The surface this binder covered was a patch of helices and loops toward the C-terminus of the target, where hydrophobic side chains lay beside charged ones. The target was a putative toxin-antitoxin system antitoxin component of the TIGR02293 family, from Pseudomonadaceae, and the binder was an 85-residue miniprotein. All structures and binding outcomes here were computed, and none was measured.

Target sequence: MASAVIKRFTPSRRTDDSLWDEIGLPSRGEALYRVVRDGLRYSTFCQIAELAGTDSKLLAEILDISPTTAHRRAKAGRFSPHESDRIIRFAQALAAAVKLFEGDRVQARSWMQAPVKGLGNKPPVDMLATSVEAEAVLDLIGRLEHGIVA

Starting binder: MSEKRRVSRRKFIPIAIQLKQMAIDDPEAMKMLKEIRPDFKRKNPDEGSYSVPAVAEFLRQATKDVFTDEDSIEEIENIIRKLEQ

The predicted pose of the binder on its target:
């Protein structure tokens, strides 16, 4: 039913959006804001957990989504906008870490789970349940990106 | 120099990130780290991989010119030992 607009969705970038393409989400902008406001599909959340090398139960725990709430969302098929915002922040941090490691998902996942000096020796995954902490993780990744590998 | 032992770019990237992380809250170390990197690139223009001796020399330079604390120096020396095994 929606194939009539394929020409308008010519791939805008080749490889820098590959994680987002795999989960079927726009990587930024108003299109992403609308996905969050409409509520993220539970199936997309499971895809994000798989990309992170984990499962949906552990990812919900990382994001401070109670087991009761996660169970209800699995049955309903969608998250609330507030929960979706937290899930998308996780996806953004994972994508930034993968970019930092030049596409190496195994190294990015490992980095996200290990204590990091610039975060007070906390693993990045322990800092993704609140927006303030997630901003610190993204800021650190940005600072690590500049000037190291040519 | 030995021709068989090389460090791929994929394996060099986490080493470079580790050095930057060690310097992240130390402005003097960060400044010095930025000063030794251009010399390494100039001496090793092939960015697909680097010889183990070249990477070890770069890391030893970091222990002399960038980091002054024993914990950081020991951490870098552990990286060198693993590379040279």
């Amino acid at each position: 039913m929606a194939s009539a607009v394929i020409k308008r969705f010519t791939p805008s970038r080749r490889t820098d959006d590959s994680l987002w393409d795999e989960i079927g989400l726009p990587s930024r902008g108003e299109a992403l804001y609308r996905v969050v406001r409409d509520g993220l599909r539970y199936s997309t959340f499971c895809q994000i957990a798989e990309l992170a090398g984990t499962d949906s139960k552990l990812l919900a725990e990382i994001l401070d989504i109670s087991p009761t709430t996660a169970h209800r969302r699995a049955k309903a098929g969608r998250f609330s906008p507030h929960e979706s915002d937290r899930i998308i922040r996780f996806a953004q941090a994972l994508a930034a870490a993968v970019k930092l490691f030049e596409g190496d998902r195994v190294q990015a996942r490992s980095w996200m789970q290990a204590p990091v000096k610039g975060l007070g020796n906390k693993p990045p995954v322990d800092m993704l349940a609140t927006s303030v902490e997630a901003e610190a993780v993204l800021d650190l990744i940005g600072r690590l990106e500049h000037g190291i590998v040519a | 120099m030995s021709e068989k032992r090389r460090v791929s770019r994929r394996k060099f990237i986490p080493i470079a990130i580790q050095l930057k992380q060690m310097a992240i809250d130390d402005p003097e170390a960060m400044k010095m780290l930025k000063e030794i990197r251009p010399d390494f690139k100039r001496k090793n223009p092939d960015e697909g991989s680097y010889s183990v001796p070249a990477v070890a020399e770069f890391l030893r330079q970091a222990t002399k010119d960038v980091f002054t604390d024993e914990d950081s120096i020991e951490e870098i020396e552990n990286i060198i030992r693993k590379l040279e095994q």

In the starting model, the binder's first helix made most of the contacts, running from the target's E102 and D104 across L100 and F101 to W111 and L144. Below, positions up to 85 belong to the binder and higher ones to the target. Each step changed the parent, meaning the best design so far.

The first step made I24Q and E47Y, and the predicted grip on the target loosened sharply. The variant could not be placed reliably. I24, in a loop, had rested against L140 and R143, while loop residue E47 had no lasting contact. Polar glutamine may have suited that site poorly, though the two changes were not separated.

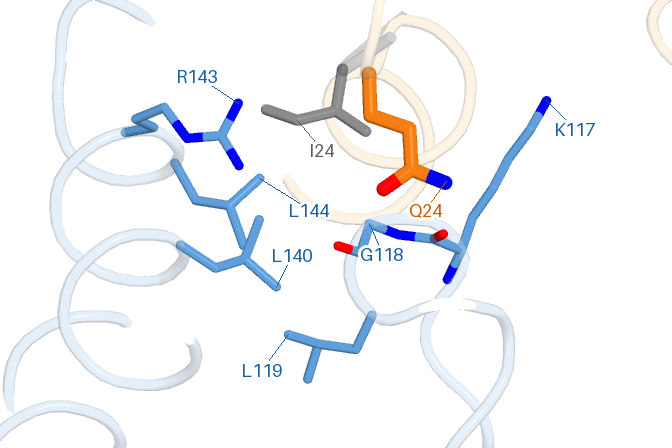
I24Q overlaid on the parent's pose near L140 and R143, with the old side chain gray, the new one orange and target residues blue. Throughout, dashed lines are the polar contacts of just the one model drawn; the text counts only contacts that most of the models share.

For I17K with E47D, the predicted effect on binding was very unfavorable, again without a trustworthy pose. I17 had sat against L100 and F101, and burying a charge between such nonpolar residues would plausibly be costly.

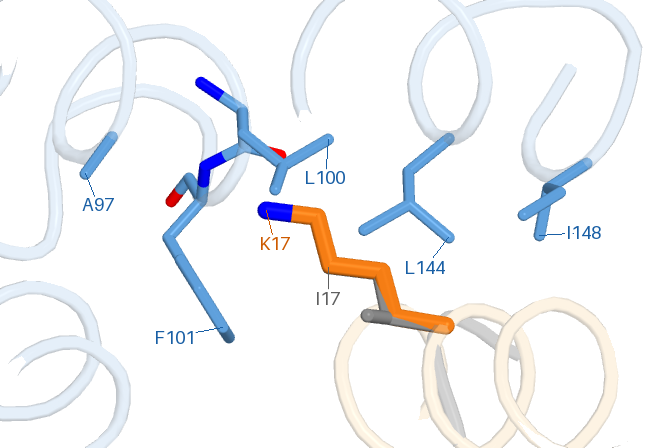
I17K overlaid on the parent's pose near L100 and F101.

R10K, P14A and E47Q left a weaker predicted binder. K10 kept the backbone hydrogen bond with Q107 but touched D104 without arginine's salt bridge. A14 only grazed F101 and Q107, where proline had nestled against Q107, and position 47 stayed uninvolved. The pose also shifted, bringing M30 onto G147 and breaking K20's hydrogen bond to the H146 backbone.

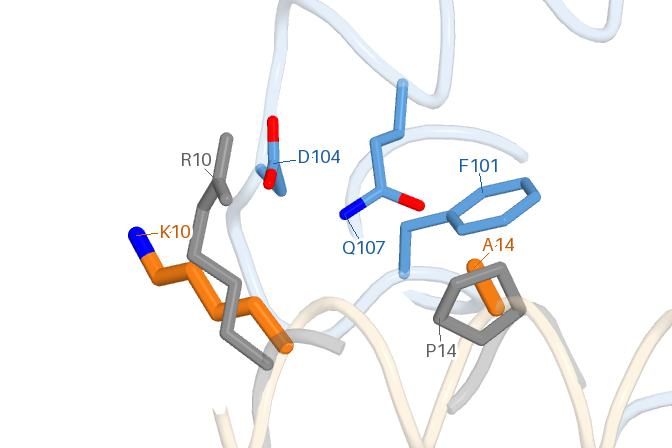
R10K and P14A beside F101, D104 and Q107.

Together, R10M, I24L and E47S greatly destabilized the modelled complex. Methionine still touched D104 but lost both the salt bridge and the Q107 hydrogen bond. L24 kept L140 and traded R143 for L144, while S47 made no stable contact. Losing the charge pair was a likely contributor.

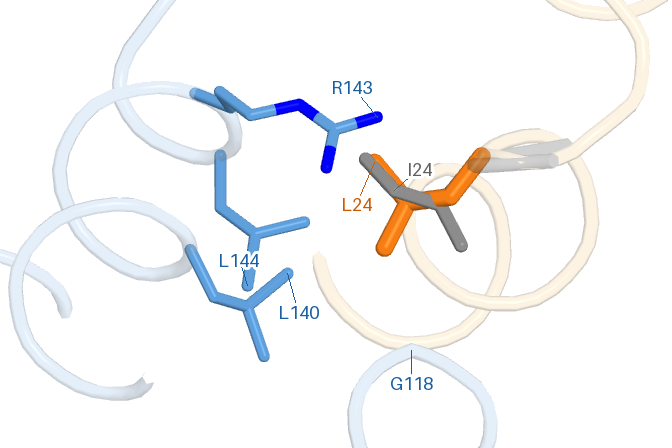
I24L among L140, R143 and L144.

With I13R, K20M and D25G, the predicted grip tightened. R13 kept isoleucine's contacts with F101 and E102, reached I148, and added a salt bridge to E102 and a hydrogen bond to the L100 backbone. Arginine can do this because its long stem lies along nonpolar groups while its tip binds oxygens. M20 lay against G147 and I148, giving up lysine's contacts with L144 and H146. G25 brushed R143, and I24 gained L144. The credit could not be divided, and all three changes went into the new parent.

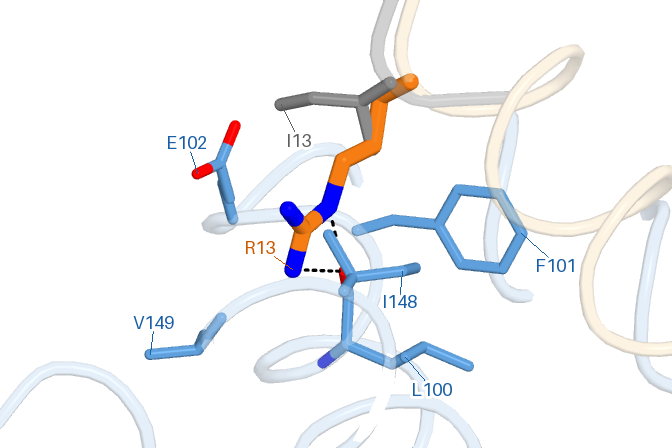
I13R beside L100, F101, E102 and I148.

G25A with K41M was judged unfavorable for predicted binding. Alanine lost glycine's faint contact with R143. K41, in the second helix, had no persistent contact in this parent, and methionine only skimmed I148. K43 gained a salt bridge to E145, so the contacts did not readily explain the decline.

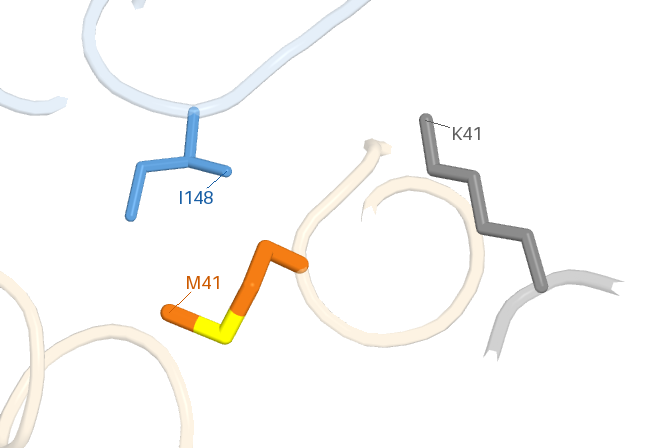
K41M near I148, with the old binder overlaid on the new pose.

R13E and S72V gave a much weaker predicted binder, whose placement was uncertain. S72, in the fourth helix, had only grazed K117. The likelier problem was glutamate at 13, which would face E102 with a like charge and could not donate arginine's hydrogen bond to L100.

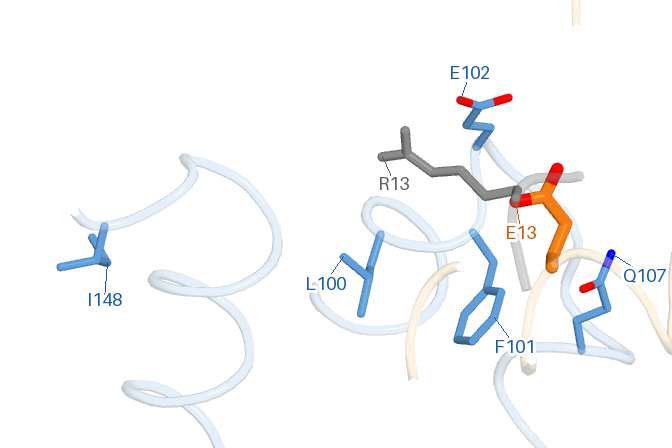
R13E near L100, F101 and E102.

The pair R9L and K31R strongly destabilized the predicted complex. R9 had formed a salt bridge with E102, whereas leucine held no contact, and neither residue at 31 engaged the target. R10's bond with Q107 and M20's contact with I148 also disappeared, suggesting that the disturbance spread along the helix.

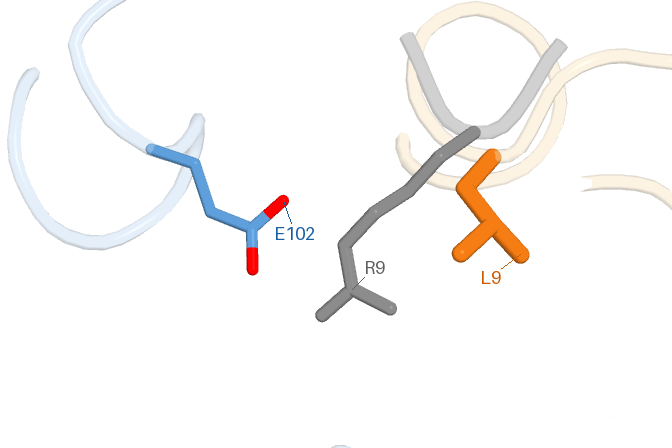
R9L beside E102.

After R13L, Q21F and D69M, the computed grip loosened greatly, and no dependable pose emerged. Leucine could not make R13's polar bonds. Q21 had hydrogen-bonded to W111 while lying against V116 and L144, and phenylalanine offered bulk without that bonding group. D69 had been only marginally in touch with K117.

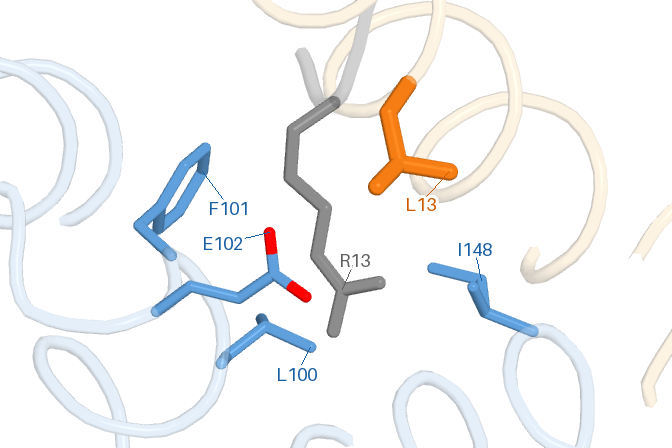
R13L overlaid on the parent's pose near L100, F101 and E102.

The prediction for R13A with R37T was strongly unfavorable. Of arginine's partners, A13 kept only F101. R37, in the second helix, had hydrogen-bonded to the G147 backbone, and the shorter threonine merely brushed G147 and I148. I24 moved from R143 and L144 to G118. New contacts from P38 to A150 and K41 to the I148 backbone apparently did not compensate.

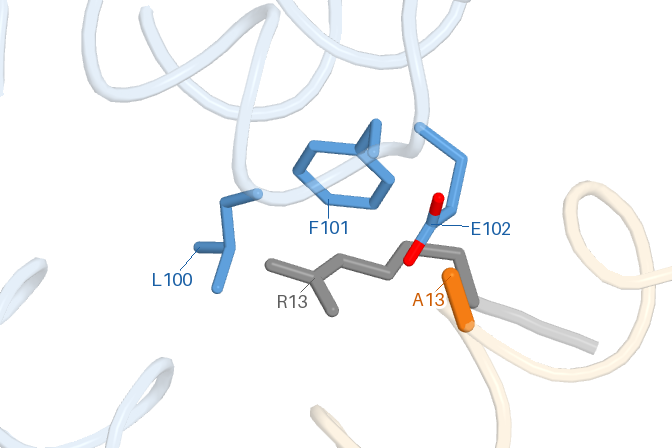
R13A near L100, F101 and E102, with the old binder overlaid on the new pose.

R9Y and I17E left a far weaker predicted binder with no reliable placement. Tyrosine removed the charge that paired with E102, and glutamate put a charge where isoleucine had met L100, F101 and I148. As with lysine earlier, this hinted that position 17 needed to stay nonpolar.

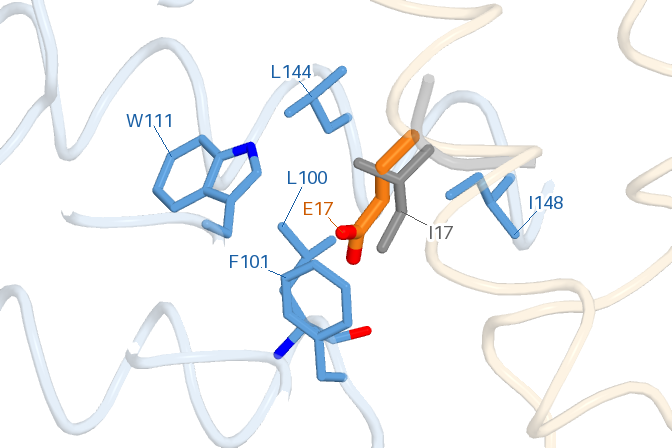
I17E overlaid on the parent's pose near L100, F101 and I148.

Combining R9F and R10Q severely destabilized the modelled complex. F9 lost hold of E102, and Q10 kept just a glancing contact with D104 and no bond with Q107. R37 gained I148, but that seemed a poor exchange for the salt bridges to this acidic edge.

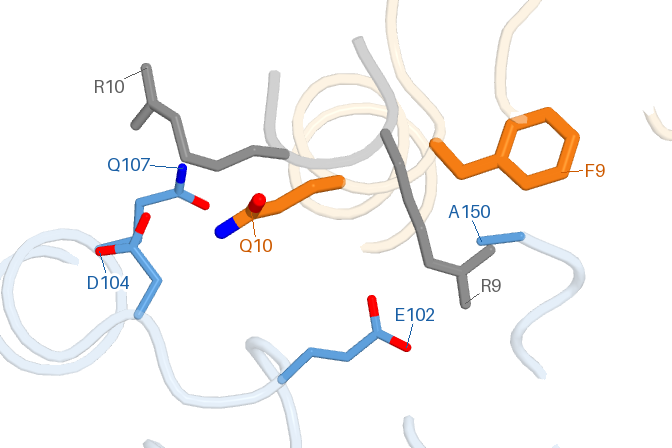
R9F and R10Q near E102, D104 and Q107.

With R13E, A16V and Q21D, the expected grip was far looser and the pose unresolved. Glutamate would again confront E102. Aspartate, shorter than glutamine and charged, probably fitted poorly among W111, V116 and L144. A16 had lightly touched I148, and valine's own effect could not be read.

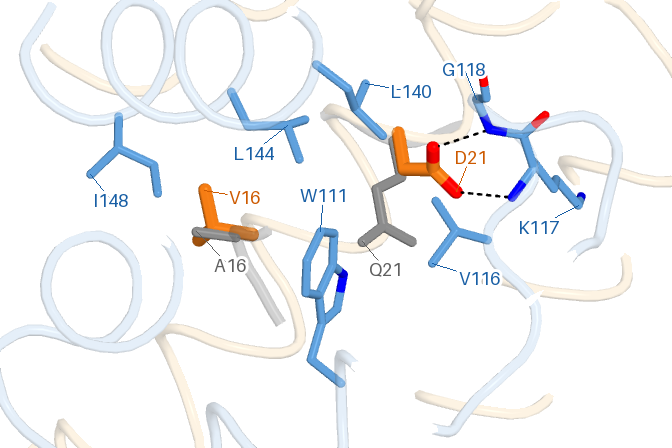
A16V and Q21D near W111, V116, L144 and I148.

R9L with R37F came out unfavorable in the prediction. Leucine again lost E102, and phenylalanine, whose side chain cannot donate a conventional hydrogen bond, lost the G147 backbone. Neither found a lasting replacement partner.

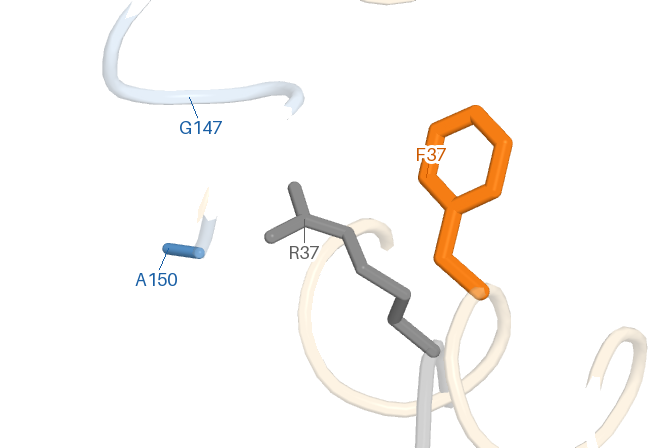
R37F near G147 and A150.

I17V and S72T produced a stronger predicted binder. Valine, still branched and nonpolar but a carbon smaller, kept L100, F101 and I148. T72 formed a hydrogen bond with K117, which serine had only grazed, and M20 gained L144. Either a closer fit or the new bond could have helped, and both changes were carried forward.

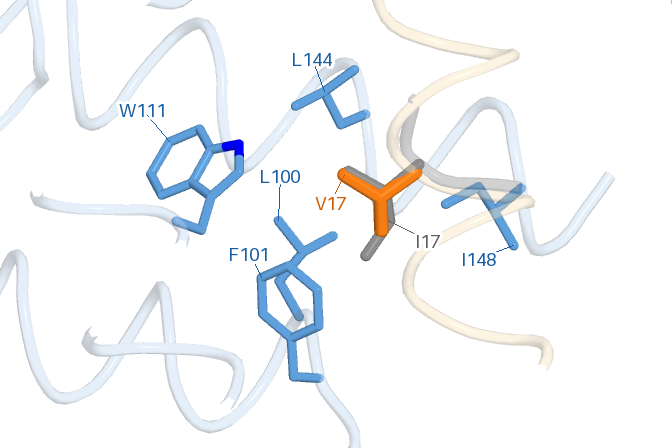
I17V among L100, F101 and I148.

M20I with R37Q stabilized the modelled complex. I20 kept methionine's contacts with L144, G147 and I148, perhaps with less flexibility to lose on binding. Q37 retained the hydrogen bond to the G147 backbone and also lay against V149, bonding to its backbone too. An amide suits exposed backbone because it both donates and accepts hydrogen bonds. K41 regained A150, while V17 lost I148. Both changes were kept, their separate effects unknown.

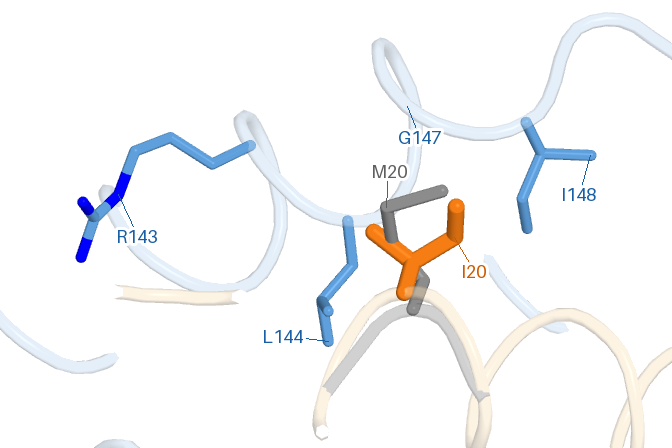
M20I beside L144, G147 and I148.

That variant was the best overall, with a confidently modelled interface and far better predicted binding than the start. It carried I13R, I17V, K20I, D25G, R37Q and S72T, although T72's bond to K117 did not show among its contacts.

Final binder: MSEKRRVSRRKFRPIAVQLIQMAIGDPEAMKMLKEIQPDFKRKNPDEGSYSVPAVAEFLRQATKDVFTDEDTIEEIENIIRKLEQ

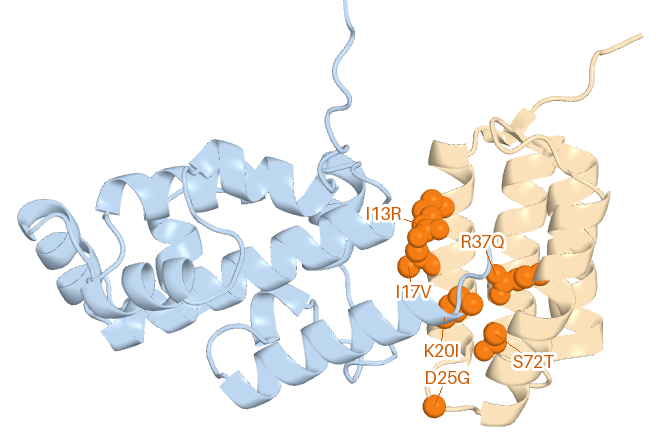
The final complex, with the target pale blue, the binder pale orange and side chains that differ from the start as orange spheres.

The predictions favored a binder that met the target's acidic edge with arginines: R9 and R13 toward E102, and R10 toward D104, with R13 also reaching the L100 backbone. Beside these they favored branched nonpolar side chains, with V17 on L100 and F101, I20 on L144 and I148, and I24 on L140 and R143. Hydrogen bonding completed the site, through Q21 to W111 and Q37 to the backbone of G147 and V149.

Since every step combined changes, the warnings rest on patterns. The predictions disfavored variants that replaced any of those arginines, put a charge at 17, swapped I24 for glutamine or leucine, replaced Q21 with an aromatic or acidic residue, or lost the backbone hydrogen bond made from 37.